Q: The target is a DUF4440 domain-containing protein from an unclassified Microbacterium, possibly one domain of it: MFSDLPAFRSELRDRLVAALPDEWEIVKDLMAANVSLVPAVYIEFNKFDTTFNGEALGHGQVSATADLVLADPRTADVVAEQAIEDEVVLLIRELDKSSDIGWSTATKFRLDSGPLAWRISTIALVTI
The starting design is a 63-residue minibinder: DRDESESNAEYMLLAWKLRRAIQRLANTPPGSEDYEYYAERIARLLYRMFLILLARMARREED

In silico complex, binder last:
Amino acid sequence: MFSDLPAFRSELRDRLVAALPDEWEIVKDLMAANVSLVPAVYIEFNKFDTTFNGEALGHGQVSATADLVLADPRTADVVAEQAIEDEVVLLIRELDKSSDIGWSTATKFRLDSGPLAWRISTIALVTI
Amino acid sequence: DRDESESNAEYMLLAWKLRRAIQRLANTPPGSEDYEYYAERIARLLYRMFLILLARMARREED
Repeated sequence: MFSDLPAFRSELRDRLVAALPDEWEIVKDLMAANVSLVPAVYIEFNKFDTTFNGEALGHGQVSATADLVLADPRTADVVAEQAIEDEVVLLIRELDKSSDIGWSTATKFRLDSGPLAWRISTIALVTI
Repeated sequence: DRDESESNAEYMLLAWKLRRAIQRLANTPPGSEDYEYYAERIARLLYRMFLILLARMARREED
């Protein structure tokens, strides 16, 4: 369990650095990813909940859902279907090493700017 | 107590991970590398959950 949200974000960042090739850039948000000239990843917090898997959490605890969004602007539609798949597999294997982070889904989608992307949904329990 | 609350949270997350690992194994062909990966992961998750239960039992005996 993480002591606060910055601790959760910091471990996510460490796992991204450990799993992804050096050319990948950790960017602030979707806007930065849309204009990136290199492969980019960002962290998006989606949800805080006082329950986890249908059970109430303790006082001052939440479940936090964070998405890792990976996009490679070099992927074209013709060849894009598998462009970053290897990196996604490396990342979910790295996430599996963390005792405090879980992941639920890895889903392919298309950014509004055109490139294919992957969204990995992670979850952790956090003290607030 | 903070230690009990953290132990419960750790166990809840392990149980969640265990359910997902079992689901992934069920969707993986036997004999593949992914099958061995998830089988080993399930074993490790069960062991960690068991250690938490043993630690809880030891604390109750102290009290």
Where do they meet?

A: Binder helix 1 lies against the target's loops around Phe52 and Ser99 and its strand from Gly102 to Ser104. Helix 2 meets the target helix bearing Arg93 and Asp96. All structures and outcomes here are computed predictions, unverified by measurement. Each candidate alters the template, the best design so far.

Q: Is swapping the binder's lysine 17 to alanine predicted to strengthen or weaken binding?

A: Predicted to weaken it greatly. Lys17, on helix 1, hydrogen-bonds to the target backbone at Ser98, Ser99 and Ile101. Alanine keeps no steady contact, presumably lacking both the reach and the amino group.

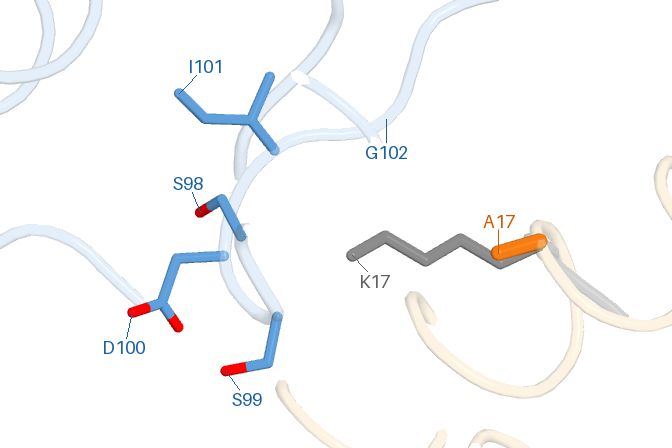
Lysine 17 (gray) to alanine (orange), with target residues Ser98 through Gly102 in blue. The close-ups each come from a single predicted structure, whose polar contacts are dashed; some don't hold up in repeat predictions, and the text doesn't count them.

Q: Is leucine 13 to tyrosine, with tyrosine 37 to lysine, predicted to bind more strongly?

A: No, predicted binding is far weaker. Leu13 touches target Asp100; Tyr13 adds backbone hydrogen bonds and packing around Phe52 and Ile123. On helix 2, however, Lys37 loses tyrosine's hold on target Arg93 and Asp96, and binder Met12 also loses its packing. Either swap could be responsible.

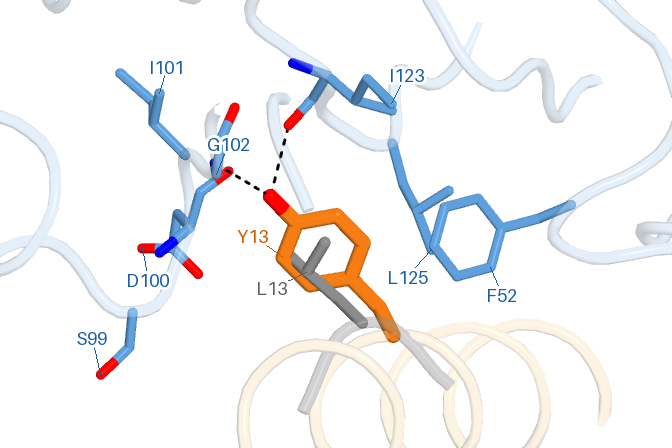
Leucine 13 to tyrosine, near target Phe52, Asp100 and Ile123.

Q: What would you anticipate from glutamate 6 to tyrosine plus methionine 12 to phenylalanine?

A: A large predicted decline. Both helix 1 positions keep their target partners, Met1 for position 6 and Phe52 and Leu57 for position 12, which also gains Glu55. These contacts don't explain the drop.

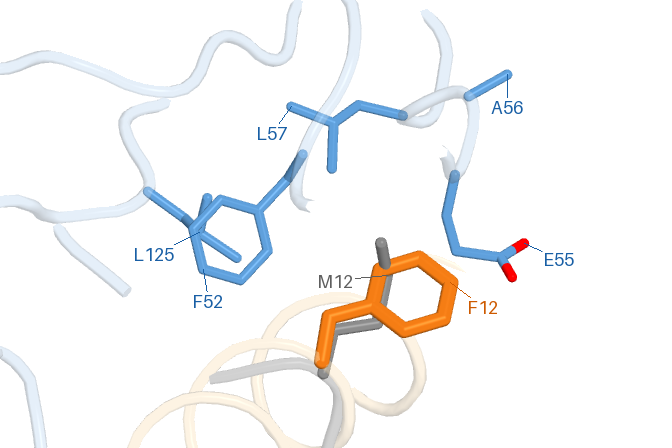
Methionine 12 to phenylalanine, beside target Phe52, Glu55 and Leu57.

Q: Does leucine 13 to alanine strengthen or weaken predicted binding?

A: It is predicted to weaken it sharply. Leu13 rests against target Asp100, whereas the alanine candidate cannot be placed reliably. The position probably needs more bulk than a methyl group.

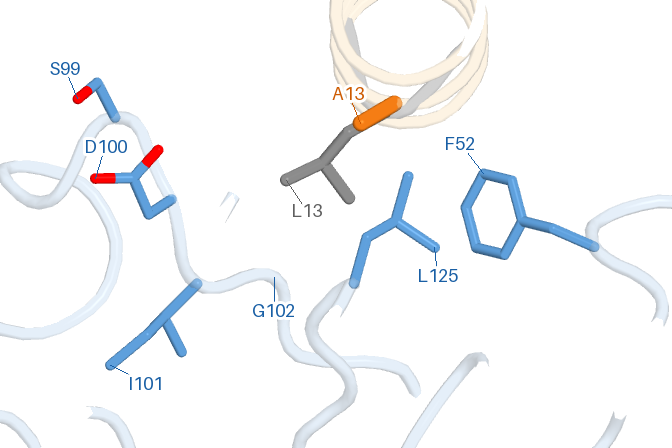
Leucine 13 to alanine, with target Phe52, Asp100 and Leu125.

Q: Is asparagine 8 to arginine, with tyrosine 37 to phenylalanine, expected to bind more strongly?

A: Yes, it is predicted to, and it becomes the template. On helix 1, Asn8 has no steady partner, while the longer, positive Arg8 forms a salt bridge with target Glu55 and hydrogen-bonds to the Ala56 backbone. Phe37 gives up tyrosine's hydrogen bond to target Asp96 but lies against Arg93, Asp96 and now Lys97. Neither swap can be credited alone.

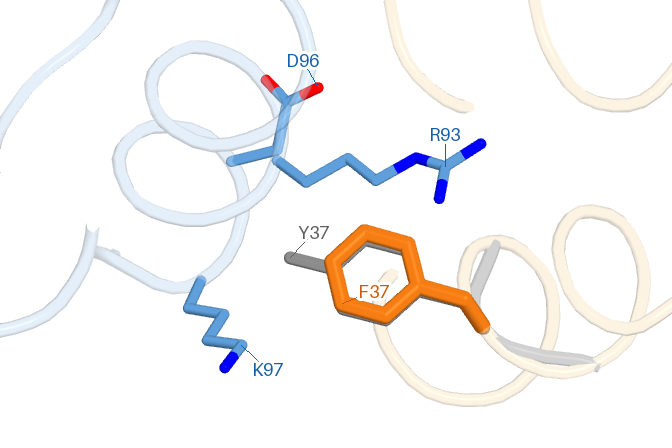
Tyrosine 37 to phenylalanine near target Arg93, Asp96 and Lys97, with the old binder overlaid on the new pose.

Q: What would you expect from arginine 41 to isoleucine?

A: A predicted improvement, which is carried forward. In the template, Arg41 on helix 2 hydrogen-bonds to target Ser99 and the backbone of Asp96 and Lys97. Isoleucine keeps only the packing against Lys97. A compact nonpolar side chain may cost less to bury and hold still than a flexible, charged one.

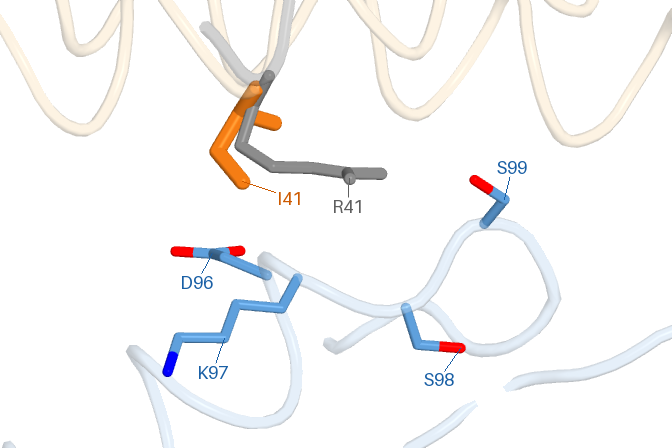
Arginine 41 to isoleucine, facing target Asp96 through Ser99.

Q: Is leucine 13 to phenylalanine predicted to strengthen or weaken binding?

A: Neither; predicted binding stays about the same, and leucine remains. Leu13 now touches target Phe52, Asp100 and Leu125. The ring adds Ile101, Ile123 and Ala124, but other binder residues lose contact with target Met1 and Phe52, perhaps offsetting the gain.

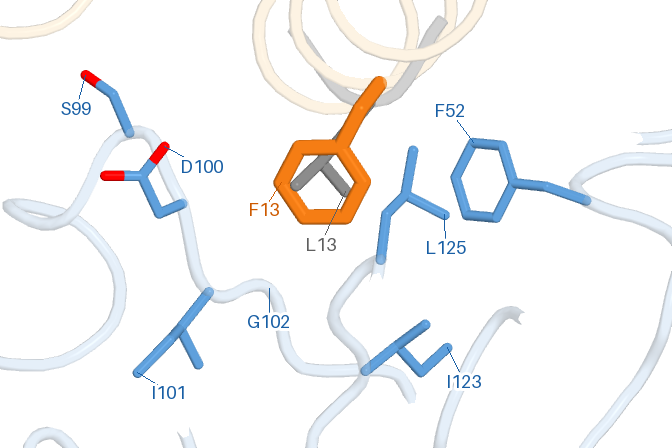
Leucine 13 to phenylalanine, among target Phe52, Ile101, Ile123 and Leu125.

Q: Is serine 5 to glutamine, with glutamate 10 to serine, predicted to bind more strongly?

A: No, the prediction is comparable. Early in helix 1, position 5 loses its side-chain hydrogen bond to target Gln61 but keeps its backbone one. Ser10 removes a negative charge near target Asp100. The effects may cancel, or both may be small.

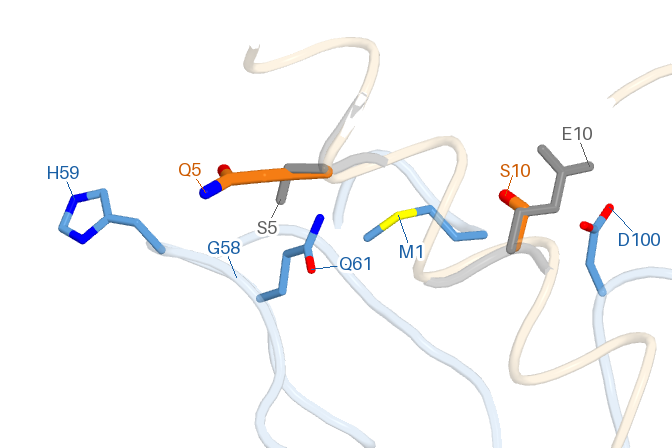
Serine 5 to glutamine and glutamate 10 to serine, with target Met1, Gln61 and Asp100.

Q: What would you anticipate from lysine 17 to tyrosine plus arginine 24 to methionine?

A: A steep predicted decline. In the template, Lys17 hydrogen-bonds to the target backbone at Ser98 and Ile101, and Arg24, further along helix 1, forms a salt bridge with target Asp96. Removing these positive charges plausibly hurts, but the candidate's placement is too uncertain to describe new contacts.

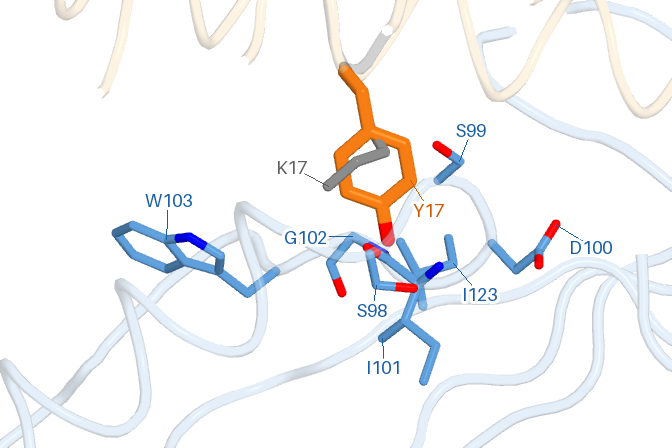
Lysine 17 to tyrosine near target Ser98 through Trp103, with the candidate overlaid on the template's pose.

Q: Does leucine 45 to tryptophan strengthen or weaken modelled binding?

A: It is predicted to weaken it. Leu45, on helix 2, only grazes target Ser99. Tryptophan reaches target Asp96, while binder Ala9 loses target Met1. The large ring may shift how the binder sits.

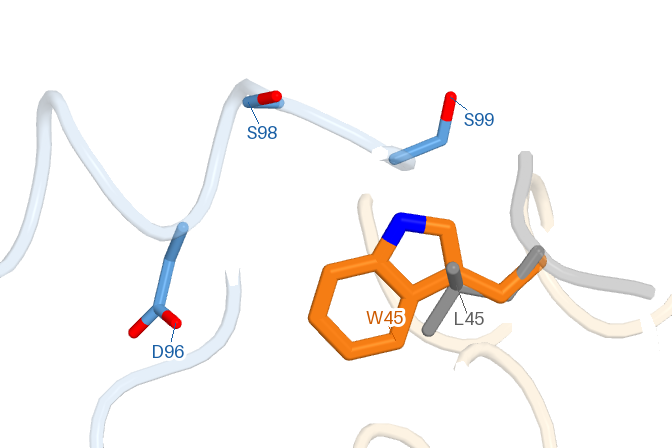
Leucine 45 to tryptophan, beside target Asp96, Ser98 and Ser99.

Q: Is glutamate 10 to lysine, with methionine 12 to tyrosine, expected to bind more strongly?

A: No, it is predicted to bind more weakly. Lys10 turns repulsion from target Asp100 into a salt bridge, but Tyr12 loses methionine's contact with target Leu57, and binder Arg8 loses its hydrogen bond to target Ala56. Flexible methionine may fit better than a ring, though the pairing leaves that open.

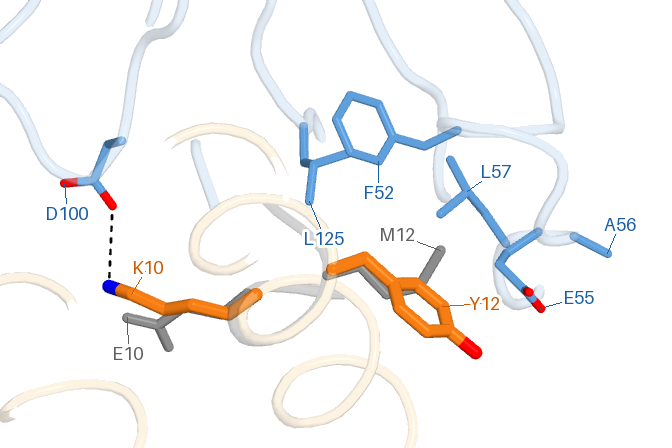
Glutamate 10 to lysine and methionine 12 to tyrosine, with target Phe52, Leu57 and Asp100.

Q: What would you expect from glutamate 6 to aspartate plus lysine 17 to alanine?

A: A large fall in predicted binding. Asp6 keeps target Met1 and adds a hydrogen bond to Gln61, while Ala17 lets go of the loop around Ser99. Its earlier result alone makes alanine the likely cause.

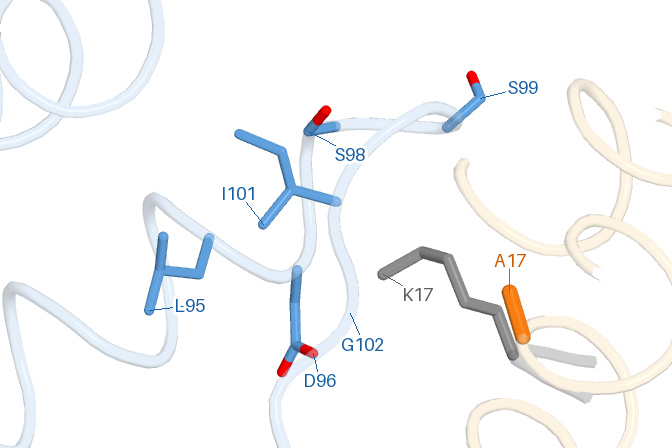
Lysine 17 to alanine, opposite target Ser98, Ser99, Ile101 and Gly102.

Q: Is serine 5 to glutamine, with glutamate 6 to aspartate, predicted to strengthen or weaken binding?

A: Neither; the prediction hardly moves. Gln5 trades serine's side-chain bond to target Gln61 for contacts with Gly58 and the His59 backbone, while Asp6 picks up Gln61. This end of the helix seems to accept different polar arrangements.

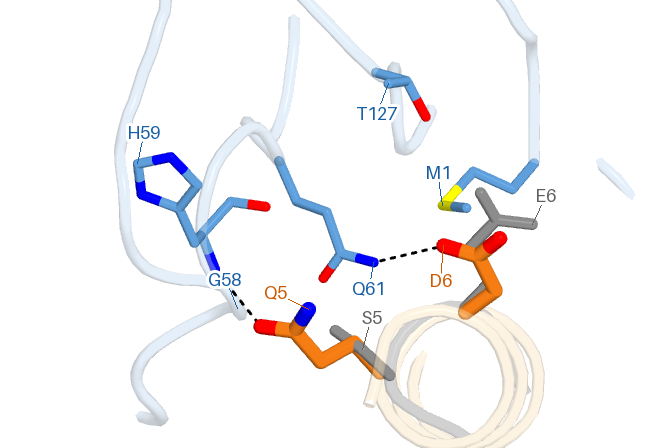
Serine 5 to glutamine and glutamate 6 to aspartate, near target Gly58, His59 and Gln61.

Q: Is glutamate 6 to aspartate alone predicted to bind more strongly?

A: No, modelled binding is comparable. The shorter acid still touches target Met1, and its new hydrogen bond to Gln61 may gain little over bonding to water. This further implicates Ala17 in the earlier pair.

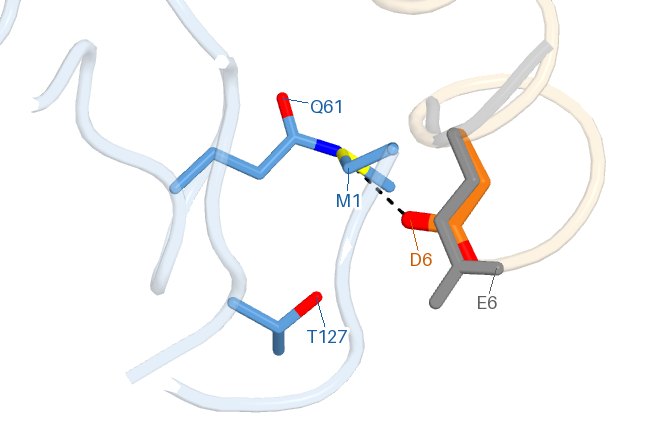
Glutamate 6 to aspartate, with target Met1, Gln61 and Thr127.

Q: What would you anticipate from leucine 13 to phenylalanine plus arginine 20 to lysine?

A: Essentially no predicted change. Phe13 again extends to target Ile101, Ile123 and Ala124. On helix 1, Lys20 loses arginine's hydrogen bonds to the target backbone at Trp103 and Ser104. Since Phe13 alone is neutral, those bonds seem dispensable.

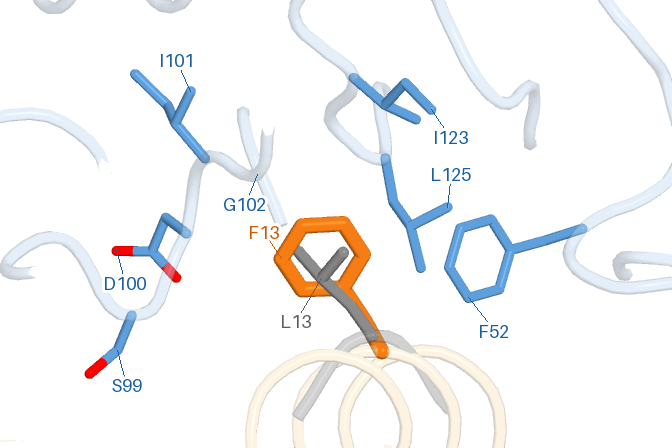
Leucine 13 to phenylalanine, near target Phe52, Asp100, Ile101 and Ile123.

Q: Does glutamate 6 to aspartate, with arginine 20 to lysine, strengthen or weaken predicted binding?

A: Neither; predicted binding holds steady, and the template stays. Asp6 again bonds to target Gln61, while Lys20 merely brushes target Trp103 in place of arginine's backbone bonds. Both positions seem to tolerate these charge-preserving swaps.

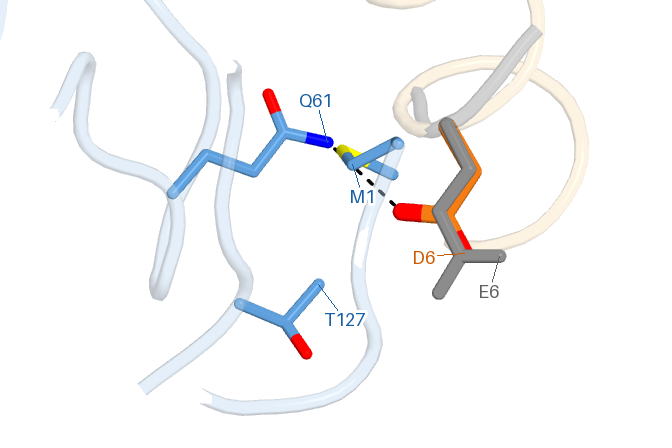
Glutamate 6 to aspartate, beside target Met1 and Gln61.

Q: Which design comes out best overall?

A: The one carrying asparagine 8 to arginine, tyrosine 37 to phenylalanine and arginine 41 to isoleucine, predicted to be far better than the start, with a confidently modelled interface: DRDESESRAEYMLLAWKLRRAIQRLANTPPGSEDYEFYAEIIARLLYRMFLILLARMARREED

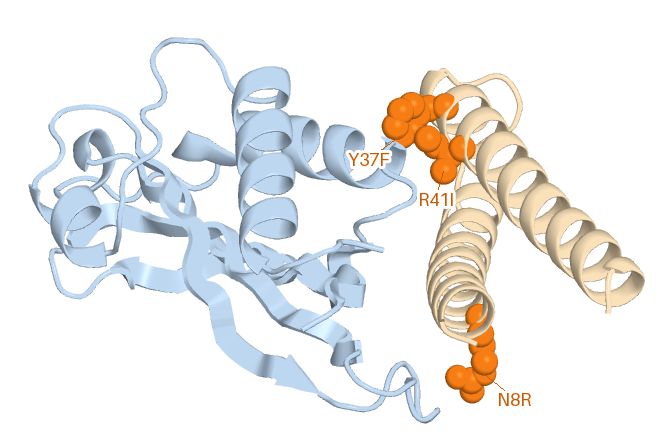
The final complex, with the target pale blue, the binder pale orange and the changed side chains as orange spheres.

Q: What does this target want from a binder?

A: On helix 1, the predictions favor Lys17 to hydrogen-bond with the target's loop backbone, and a sizeable nonpolar residue, leucine or phenylalanine, at 13. They favor Arg8 and Phe37 as a pair, and isoleucine at 41 against target Lys97. Binder Trp16 packs around target Phe52 and Ile123, and binder Arg24 and Asp34 form salt bridges with target Asp96 and Arg93, though no candidate isolates their value. Binder positions 5, 6, 10 and 20 tolerate some polar swaps without benefit.

The predictions disfavor alanine at 13 or 17 and tryptophan at 45. Aromatic rings at 12 and lysine at 37 are also suspect, though only from paired swaps. Extra contacts alone are no reason to expect stronger binding.